# Substitutions in a nanobody against a Halogeometricum borinquense protein

The target was a nucleoside-diphosphate-sugar pyrophosphorylase family protein from Halogeometricum borinquense, or possibly one domain of it.

Target sequence: MNQIHFWELQICSIHSTRTYTISESYTGWGTAGFPVKDEHGNKRLLTASHLWENKACQSKTGETATQYNQDFGTVAESHTSADFVLLEKTNGSIDLSQEISEEDSTQLVSGWHPKDAVSELVAERRDVRKMGVTTGQTTGTITGMEKTISGDCNDLDGHGIIVDGIDVGKGDSGGPIYRIETIGGVNYAVLAAHTTHFIGSGEQETCTPGDERSIGSSAAGHAWYHKDSEYNLIL

Starting nanobody (VHH): DVQLVESGGGLVQPGGSLRLSCAASESISRYPVMAWYRQGPGEQRELVAVITSGGTANYADSVKGRFTISRDNAKNMVYLLMSNLRPEDTAVYYCNRLSGGPWGQGTQVTVSS

A model of the two together, with the target as the first chain:
């Protein structure tokens, strides 16, 4: 079975997560987030809306996406303030997977953290993971929730999740922020957010000559519980 | 948020059995995994058993072979059948999504001769 495969710049990242490259002459790239069903039951792929950089705060509806130079599909829904789009897959040779690909394993996504659960994680300073095409799987501490993020048009509707002490970089946007629960030797991934922003440290990584990517140590994401409550997305 | 009400706990002798029930205030069919946790005196809450919407169950090593989780999506119920109970199974038992809180009040299970 063919999975959605991310386009990886091998120099910067050694891990794979479902990604795509924006197919127009206005190149943007990021991390495939997660397959969902919209409120009408349609299968979609969620990722960050700001990846279409030439569209700034405009709706991304109708924009196209590719993966590994193959057409993937088009933006069916665009939610700029929450920084996500829902892609309709139109390429029948691509299958969507309910898994997060980490370096040594794949992790079955089994749910998301409701608001009260995130509140407990923040109060307890718990660890969370992020997966993204630039920095791979990295780990940090969830330290905030219900935050409005400074920026142009993707302030996350006041439902921002903050992760500190985490390696993150340009291109990780769209990817999942999650925890792993293990029982009986089986791992289950539980979503908290998708990555939307990071606070740059002033540092950059050179992937290839001319491909310098900003990196940082704090990330923000749009809370999955808001996707559930406001948009009725179904895993 | 879903509200979860646990019941069926009690005092039981070693080797005994109990069946715990968990009633949810909304449909659990939308939750891919439901779970039972327990918290013993002075201990952190630990995951005991999970069951997927498709019926696949997994268990902590300490209870494997003795506990059986099940779910009835139509009735919004999750169950934990506990057999051959041991003193170390003494805890407050909670059901939840595999996500953390919010937590119900739980149901106390005490295994004592």

Numbering runs sequentially along each chain, with no antibody scheme. Nothing was measured in a lab: all structures and outcomes were computed.

The target's site comprised a loop from S110 to P114, a helix carrying D116, A117 and E120, and a strand surface including E181, I183, V186, Y188 and V190.

In the starting binder, CDR1 residues Y31, P32 and V33 lay against the target's W112, S110 and Y188, while binder R30 formed a salt bridge with target D228. Framework L47, CDR2 residues V50 and N58, and CDR3 residue L98 covered the strands. CDR3 also reached the loop and helix. Each candidate was made from the best design so far, called the template.

## 1. P102A

P102A, in the binder's CDR3, can be thought of as a predicted upgrade to binding. Proline had rested on target D116, which alanine only grazed. Binder R97 gained packing against target W112 and a hydrogen bond to its backbone, and binder S99 met target V190. Hydrogen bonds from binder S99 to target H113 and binder W103 to target E120 were lost. Removing the rigid ring may have let CDR3 settle differently. A102 was carried forward.

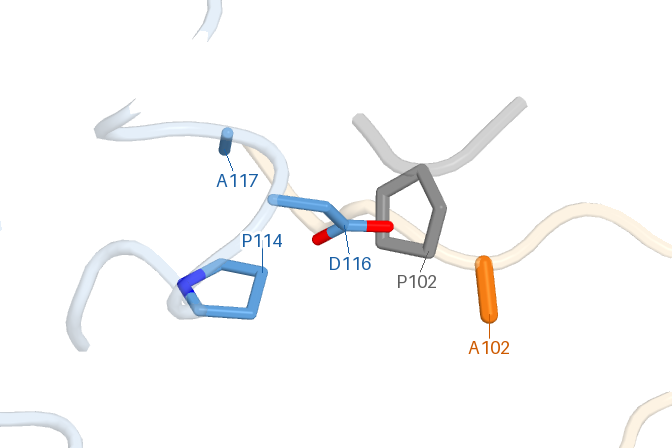
P102A near target P114, D116 and A117, with the old side chain gray, the new one orange and target residues blue. Here and below, any dashes link polar atoms that lie close in one sampled model; some don't hold up in repeat predictions, and the text doesn't count them.

## 2. G101P

With G101P in CDR3, the modelled interaction with the target suffered greatly. Glycine had brushed target P114 and D116, and proline pressed against both. Closer contact was therefore not enough, perhaps because proline restricted the backbone in a way that did not suit this version of the loop. The template was kept.

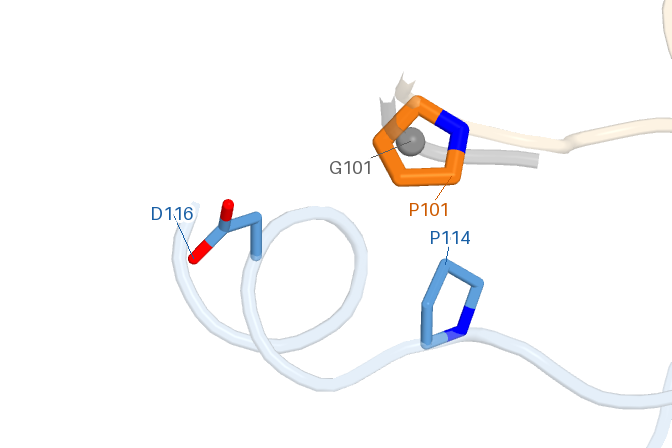
G101P beside target P114 and D116.

## 3. Y59A, R97H and L98F

For Y59A in CDR2 with R97H and L98F in CDR3, the computed verdict was strongly destabilizing for binding. In the template, Y59 had skimmed target I183 and G184, R97 had engaged target W112 and P114, and L98 had sat on target E181, Y188 and V190. The candidate could not be placed reliably, so its contacts were unknown and no single substitution could be blamed. None was retained.

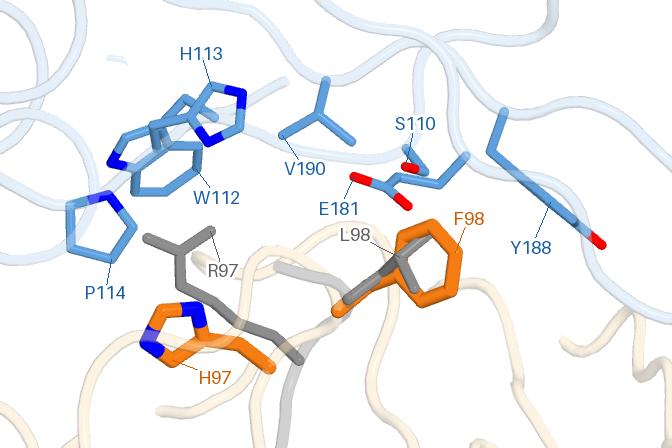
L98F and R97H with target W112, P114, E181, Y188 and V190.

## 4. Y59I

Assessed for binding to the target, the Y59I candidate was predicted to bind less strongly than the template. Like tyrosine, isoleucine at this CDR2 position made only marginal contact with target I183 and G184. Binder N58 and A60 gained packing against I183, so the contacts did not explain the decline. Y59 stayed.

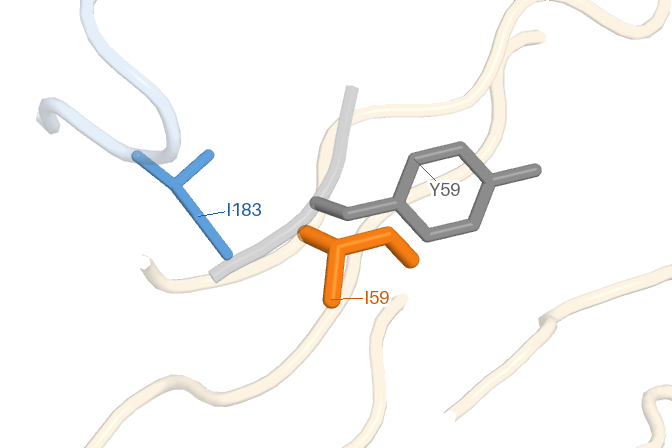
Y59I next to target I183.

## 5. Y59G

Taken on its own, Y59G appeared to disfavor predicted binding. Glycine kept the faint contact with target I183 and G184, and binder A60 again met I183. Since both a branched side chain and the absence of one fared worse, the aromatic ring may have supported the binder's own structure around CDR2. The template was unchanged.

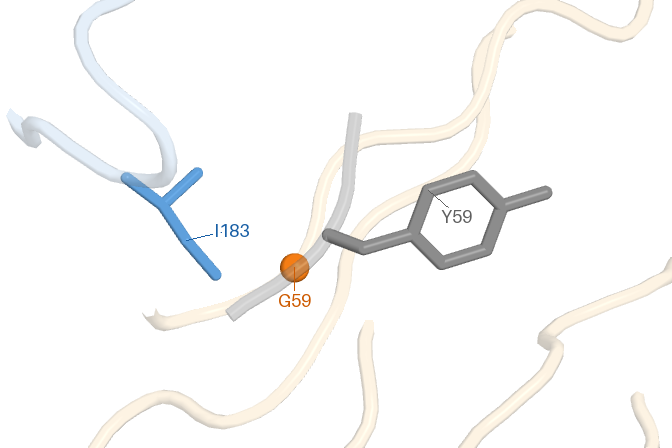
Y59G next to target I183.

## 6. V33A, S99P and G100P

The candidate with V33A in CDR1 and S99P and G100P in CDR3 was predicted to engage the target far less strongly than the template did, and was dropped. V33 had contacted target S110 and Y188, S99 had hydrogen-bonded to target E181 and touched V190, and G100 had grazed target P114. No dependable arrangement emerged. Lost CDR1 packing or a stiffened CDR3 could have contributed, but the effects were not separable.

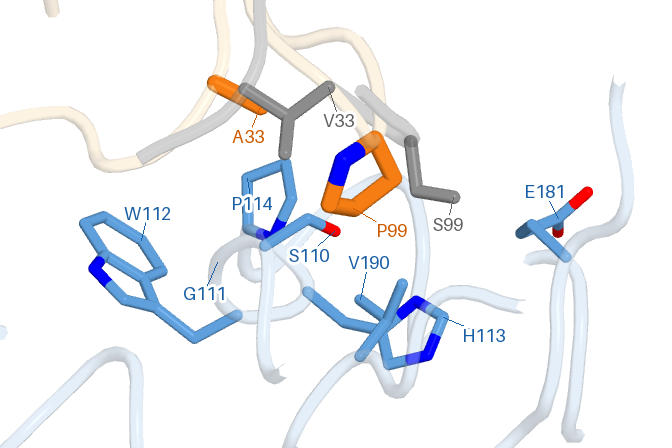
S99P and V33A with target S110, H113, E181 and V190.

## 7. R97W

R97W, in CDR3, amounted to a predicted downgrade to binding. Tryptophan kept the contact with target P114 but lost both the packing against W112 and the hydrogen bond to its backbone. Arginine's long, flexible side chain ends in hydrogen-bond donors, and probably reached the target's backbone where a rigid indole could not. R97 was kept.

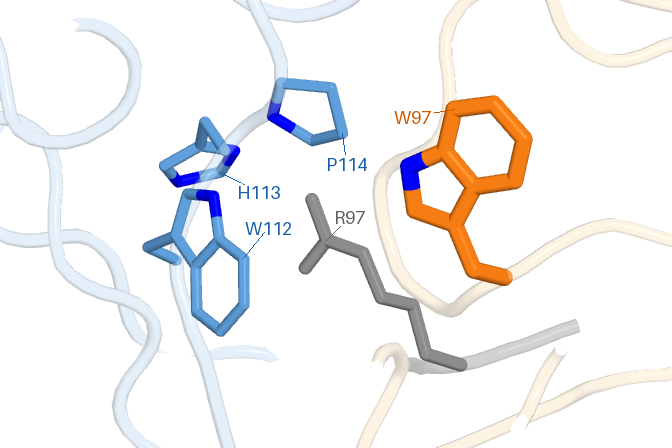
R97W beside target W112, H113 and P114.

## 8. L98Q

The predicted interaction between the target and the L98Q candidate suffered severely, and no trustworthy complex was obtained. Leucine at this CDR3 position had lain against target E181, Y188 and V190. Glutamine is of similar size but polar, and burying its amide against Y188 and V190 was plausibly costly. The template stood.

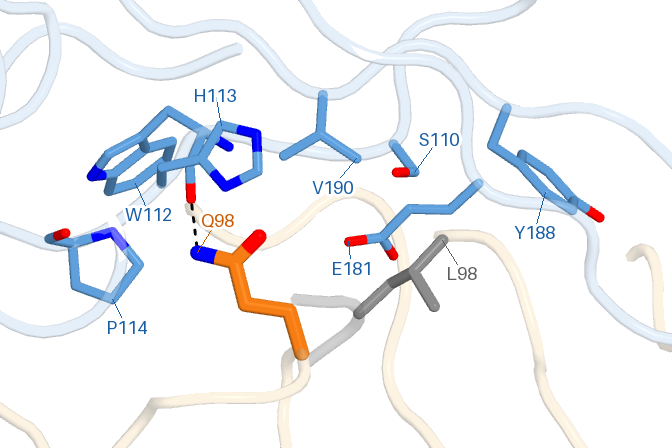
L98Q with target residues including E181, Y188 and V190.

## 9. L98M

For L98M, the computed verdict was stabilizing for binding. Methionine kept target E181 and Y188 but no longer packed against V190. Binder S99 exchanged its own V190 contact for target P114 and regained a backbone hydrogen bond to H113. Binder A102 gained a backbone hydrogen bond to target D116, while binder Y31 lost target W112. A hydrophobic but unbranched side chain may have let CDR3 sit more comfortably along the target's loop. M98 joined A102 in the template.

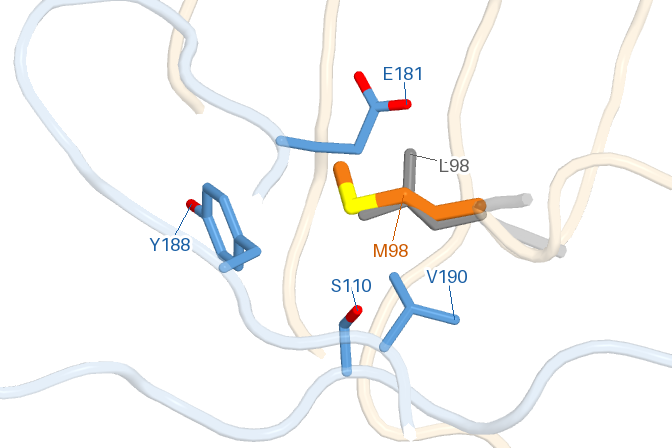
L98M among target S110, E181, Y188 and V190.

## 10. P32F, M98Q and A102P

When P32F in CDR1 was assessed together with M98Q and A102P in CDR3, the candidate was expected to bind far less strongly than the template. P32 had rested on target S110, M98 had covered target E181 and Y188, and A102 had hydrogen-bonded to target D116. The new placement was too uncertain to read. Glutamine at 98 was a reasonable suspect after candidate 8, although it was not isolated here. All three were discarded.

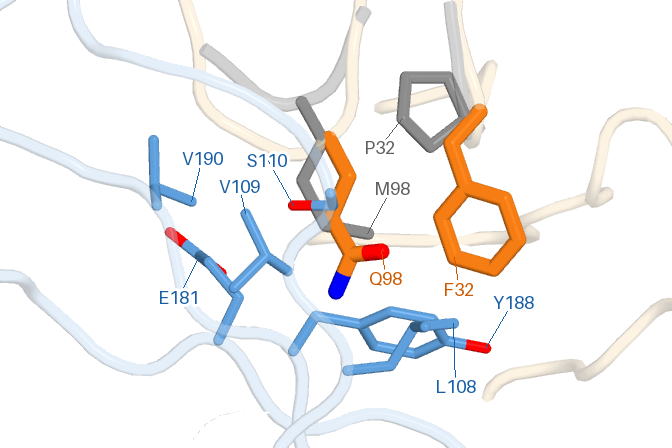
P32F and M98Q, overlaid on the template's pose, with target S110, E181, Y188 and V190.

## 11. G100S

By itself, G100S in CDR3 appeared to disfavor modelled binding heavily. Glycine had lightly touched target A117 and E120, and serine made similarly faint contact with H113, P114, E120 and L121. Binder R97 lost its hydrogen bond to target W112, and binder S99 lost its hold on target H113 and P114. Glycine may have allowed a tight turn that positioned these neighbors. G100 remained.

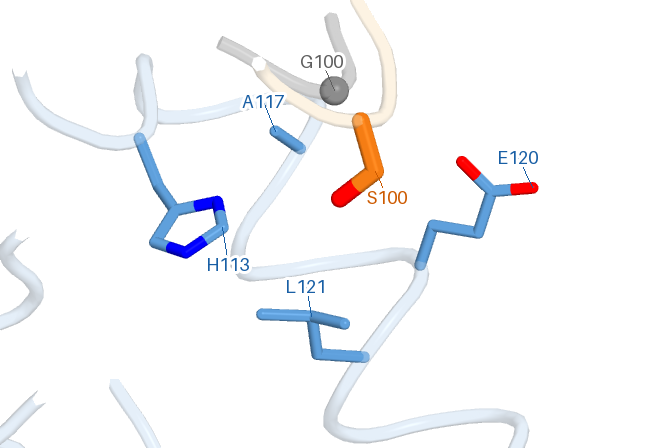
G100S near target H113, A117, E120 and L121.

## 12. P32S, N58D and S99D

With P32S, N58D and S99D, one in each CDR, the binder was modelled as engaging the target far less strongly than the template did. P32 had met target S110, N58 had packed against target V186 and hydrogen-bonded to Y188, and S99 had contacted target H113 and P114. No reliable binding position was found. Two new carboxylates may have been unwelcome at an already acidic site, but no substitution was tested alone. None was kept.

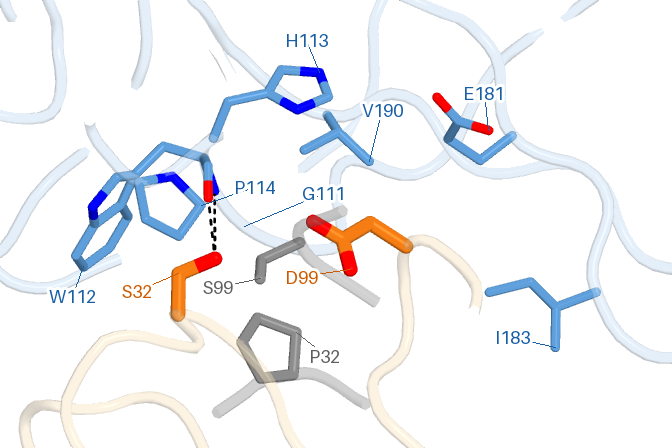
S99D and P32S with target H113, P114, E181 and V190.

## 13. G101P

G101P, now on the template containing M98, was a large predicted downgrade to binding. Glycine's glancing contacts with target P114, D116 and A117 became proline packing against P114 and D116. Binder S99 shifted from target P114 to V190, and the backbone hydrogen bonds from binder S99 to target H113 and binder A102 to target D116 disappeared. The ring seemed to gain contact at its neighbors' expense. The template was retained.

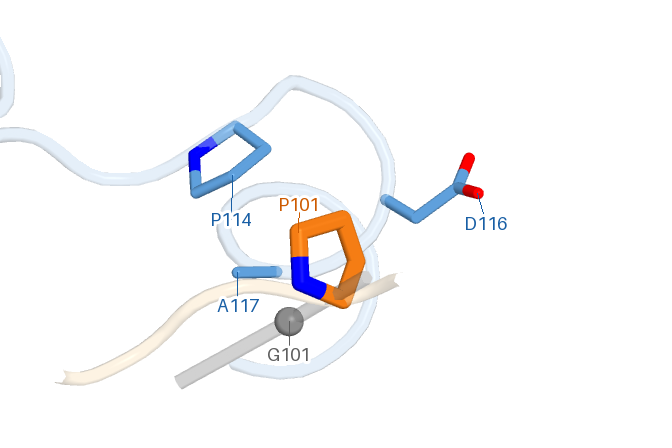
G101P beside target P114, D116 and A117.

## 14. R97G, G100W and G101N

With R97G, G100W and G101N in CDR3, the computed interaction suffered badly, and the binder had no credible placement. R97 had packed against and hydrogen-bonded to target W112, while the glycines had skirted the target's helix. Losing arginine and crowding position 100 were both consistent with earlier declines, although their shares were unknown. The candidate was set aside.

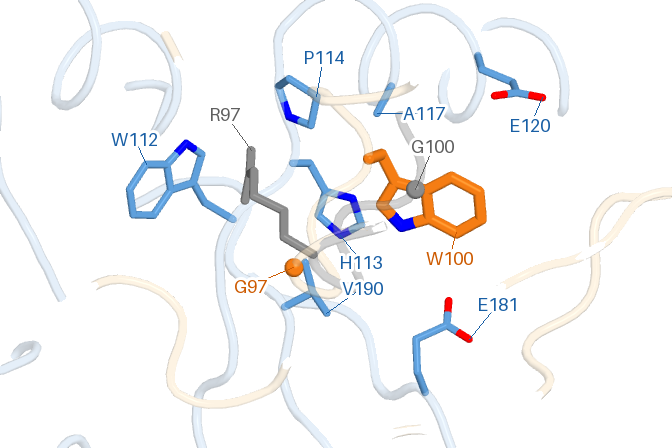
G100W and R97G with target W112, P114, A117 and E120.

## 15. S99A, G101P and A102P

For S99A, G101P and A102P together in CDR3, the predicted verdict was stabilizing for binding. A99 lost serine's packing against target P114 but kept the backbone hydrogen bond to H113. P101 lay against target D116, A117 and E120, a helix that glycine had only brushed. P102 traded alanine's hydrogen bond to target D116 for packing against P114. Binder D1 also gained target P114, and binder R30 and Y31 gained target W112.

G101P alone had twice fared far worse, so its effect apparently depended on its neighbors. Adjacent prolines may have shaped the loop to fit the helix, but no single substitution could be credited. All three were carried forward.

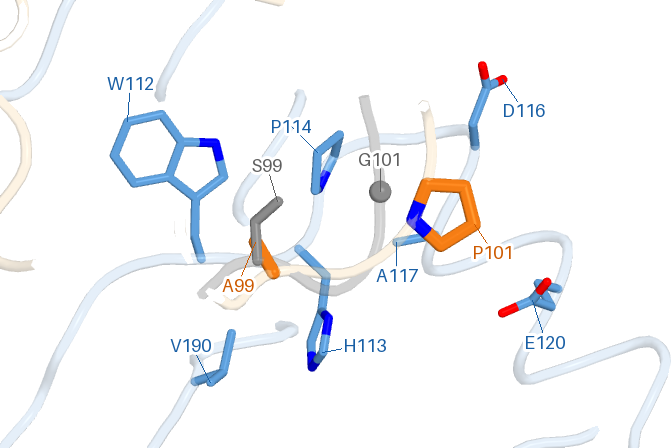
S99A and G101P with target H113, P114, D116, A117 and E120.

## The resulting design

Candidate 15 was the best overall, with predicted binding far better than that of the starting nanobody. It differed by L98M, S99A and G101P, since position 102 had returned to proline.

Final sequence: DVQLVESGGGLVQPGGSLRLSCAASESISRYPVMAWYRQGPGEQRELVAVITSGGTANYADSVKGRFTISRDNAKNMVYLLMSNLRPEDTAVYYCNRMAGPPWGQGTQVTVSS

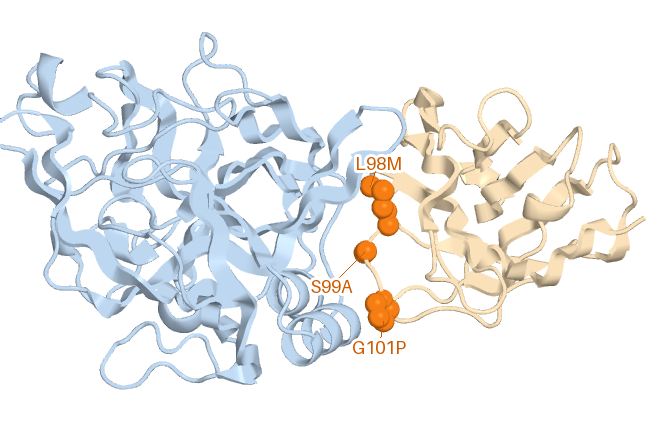
The whole final complex, with the target pale blue, the binder pale orange and side chains that differ from the start as orange spheres.

## What this target wants from a binder

The predictions favored a CDR3 spanning the target's strands, loop and helix. Binder position 97 suited arginine, which reached the backbone of target W112. Position 98 suited a hydrophobic side chain against target E181 and Y188, with methionine ahead of leucine. The best loop continued with a small residue at 99, glycine at 100 and prolines at 101 and 102, against the target's helix and P114.

Around it, the best model retained binder R30's positive charge beside target D228, binder Y31, P32 and V33 on the target's loop, hydrophobic binder L47 and V50 on target I183, and binder N58's hydrogen bond to target Y188. Tyrosine was preferred at binder position 59, whose backbone bonded to that of target G184.

The predictions disfavored glutamine at 98, the tested replacements of Y59, R97 and G100, and proline at 101 without the accompanying changes. Added acidic residues looked unpromising too, though only a combined candidate tested them.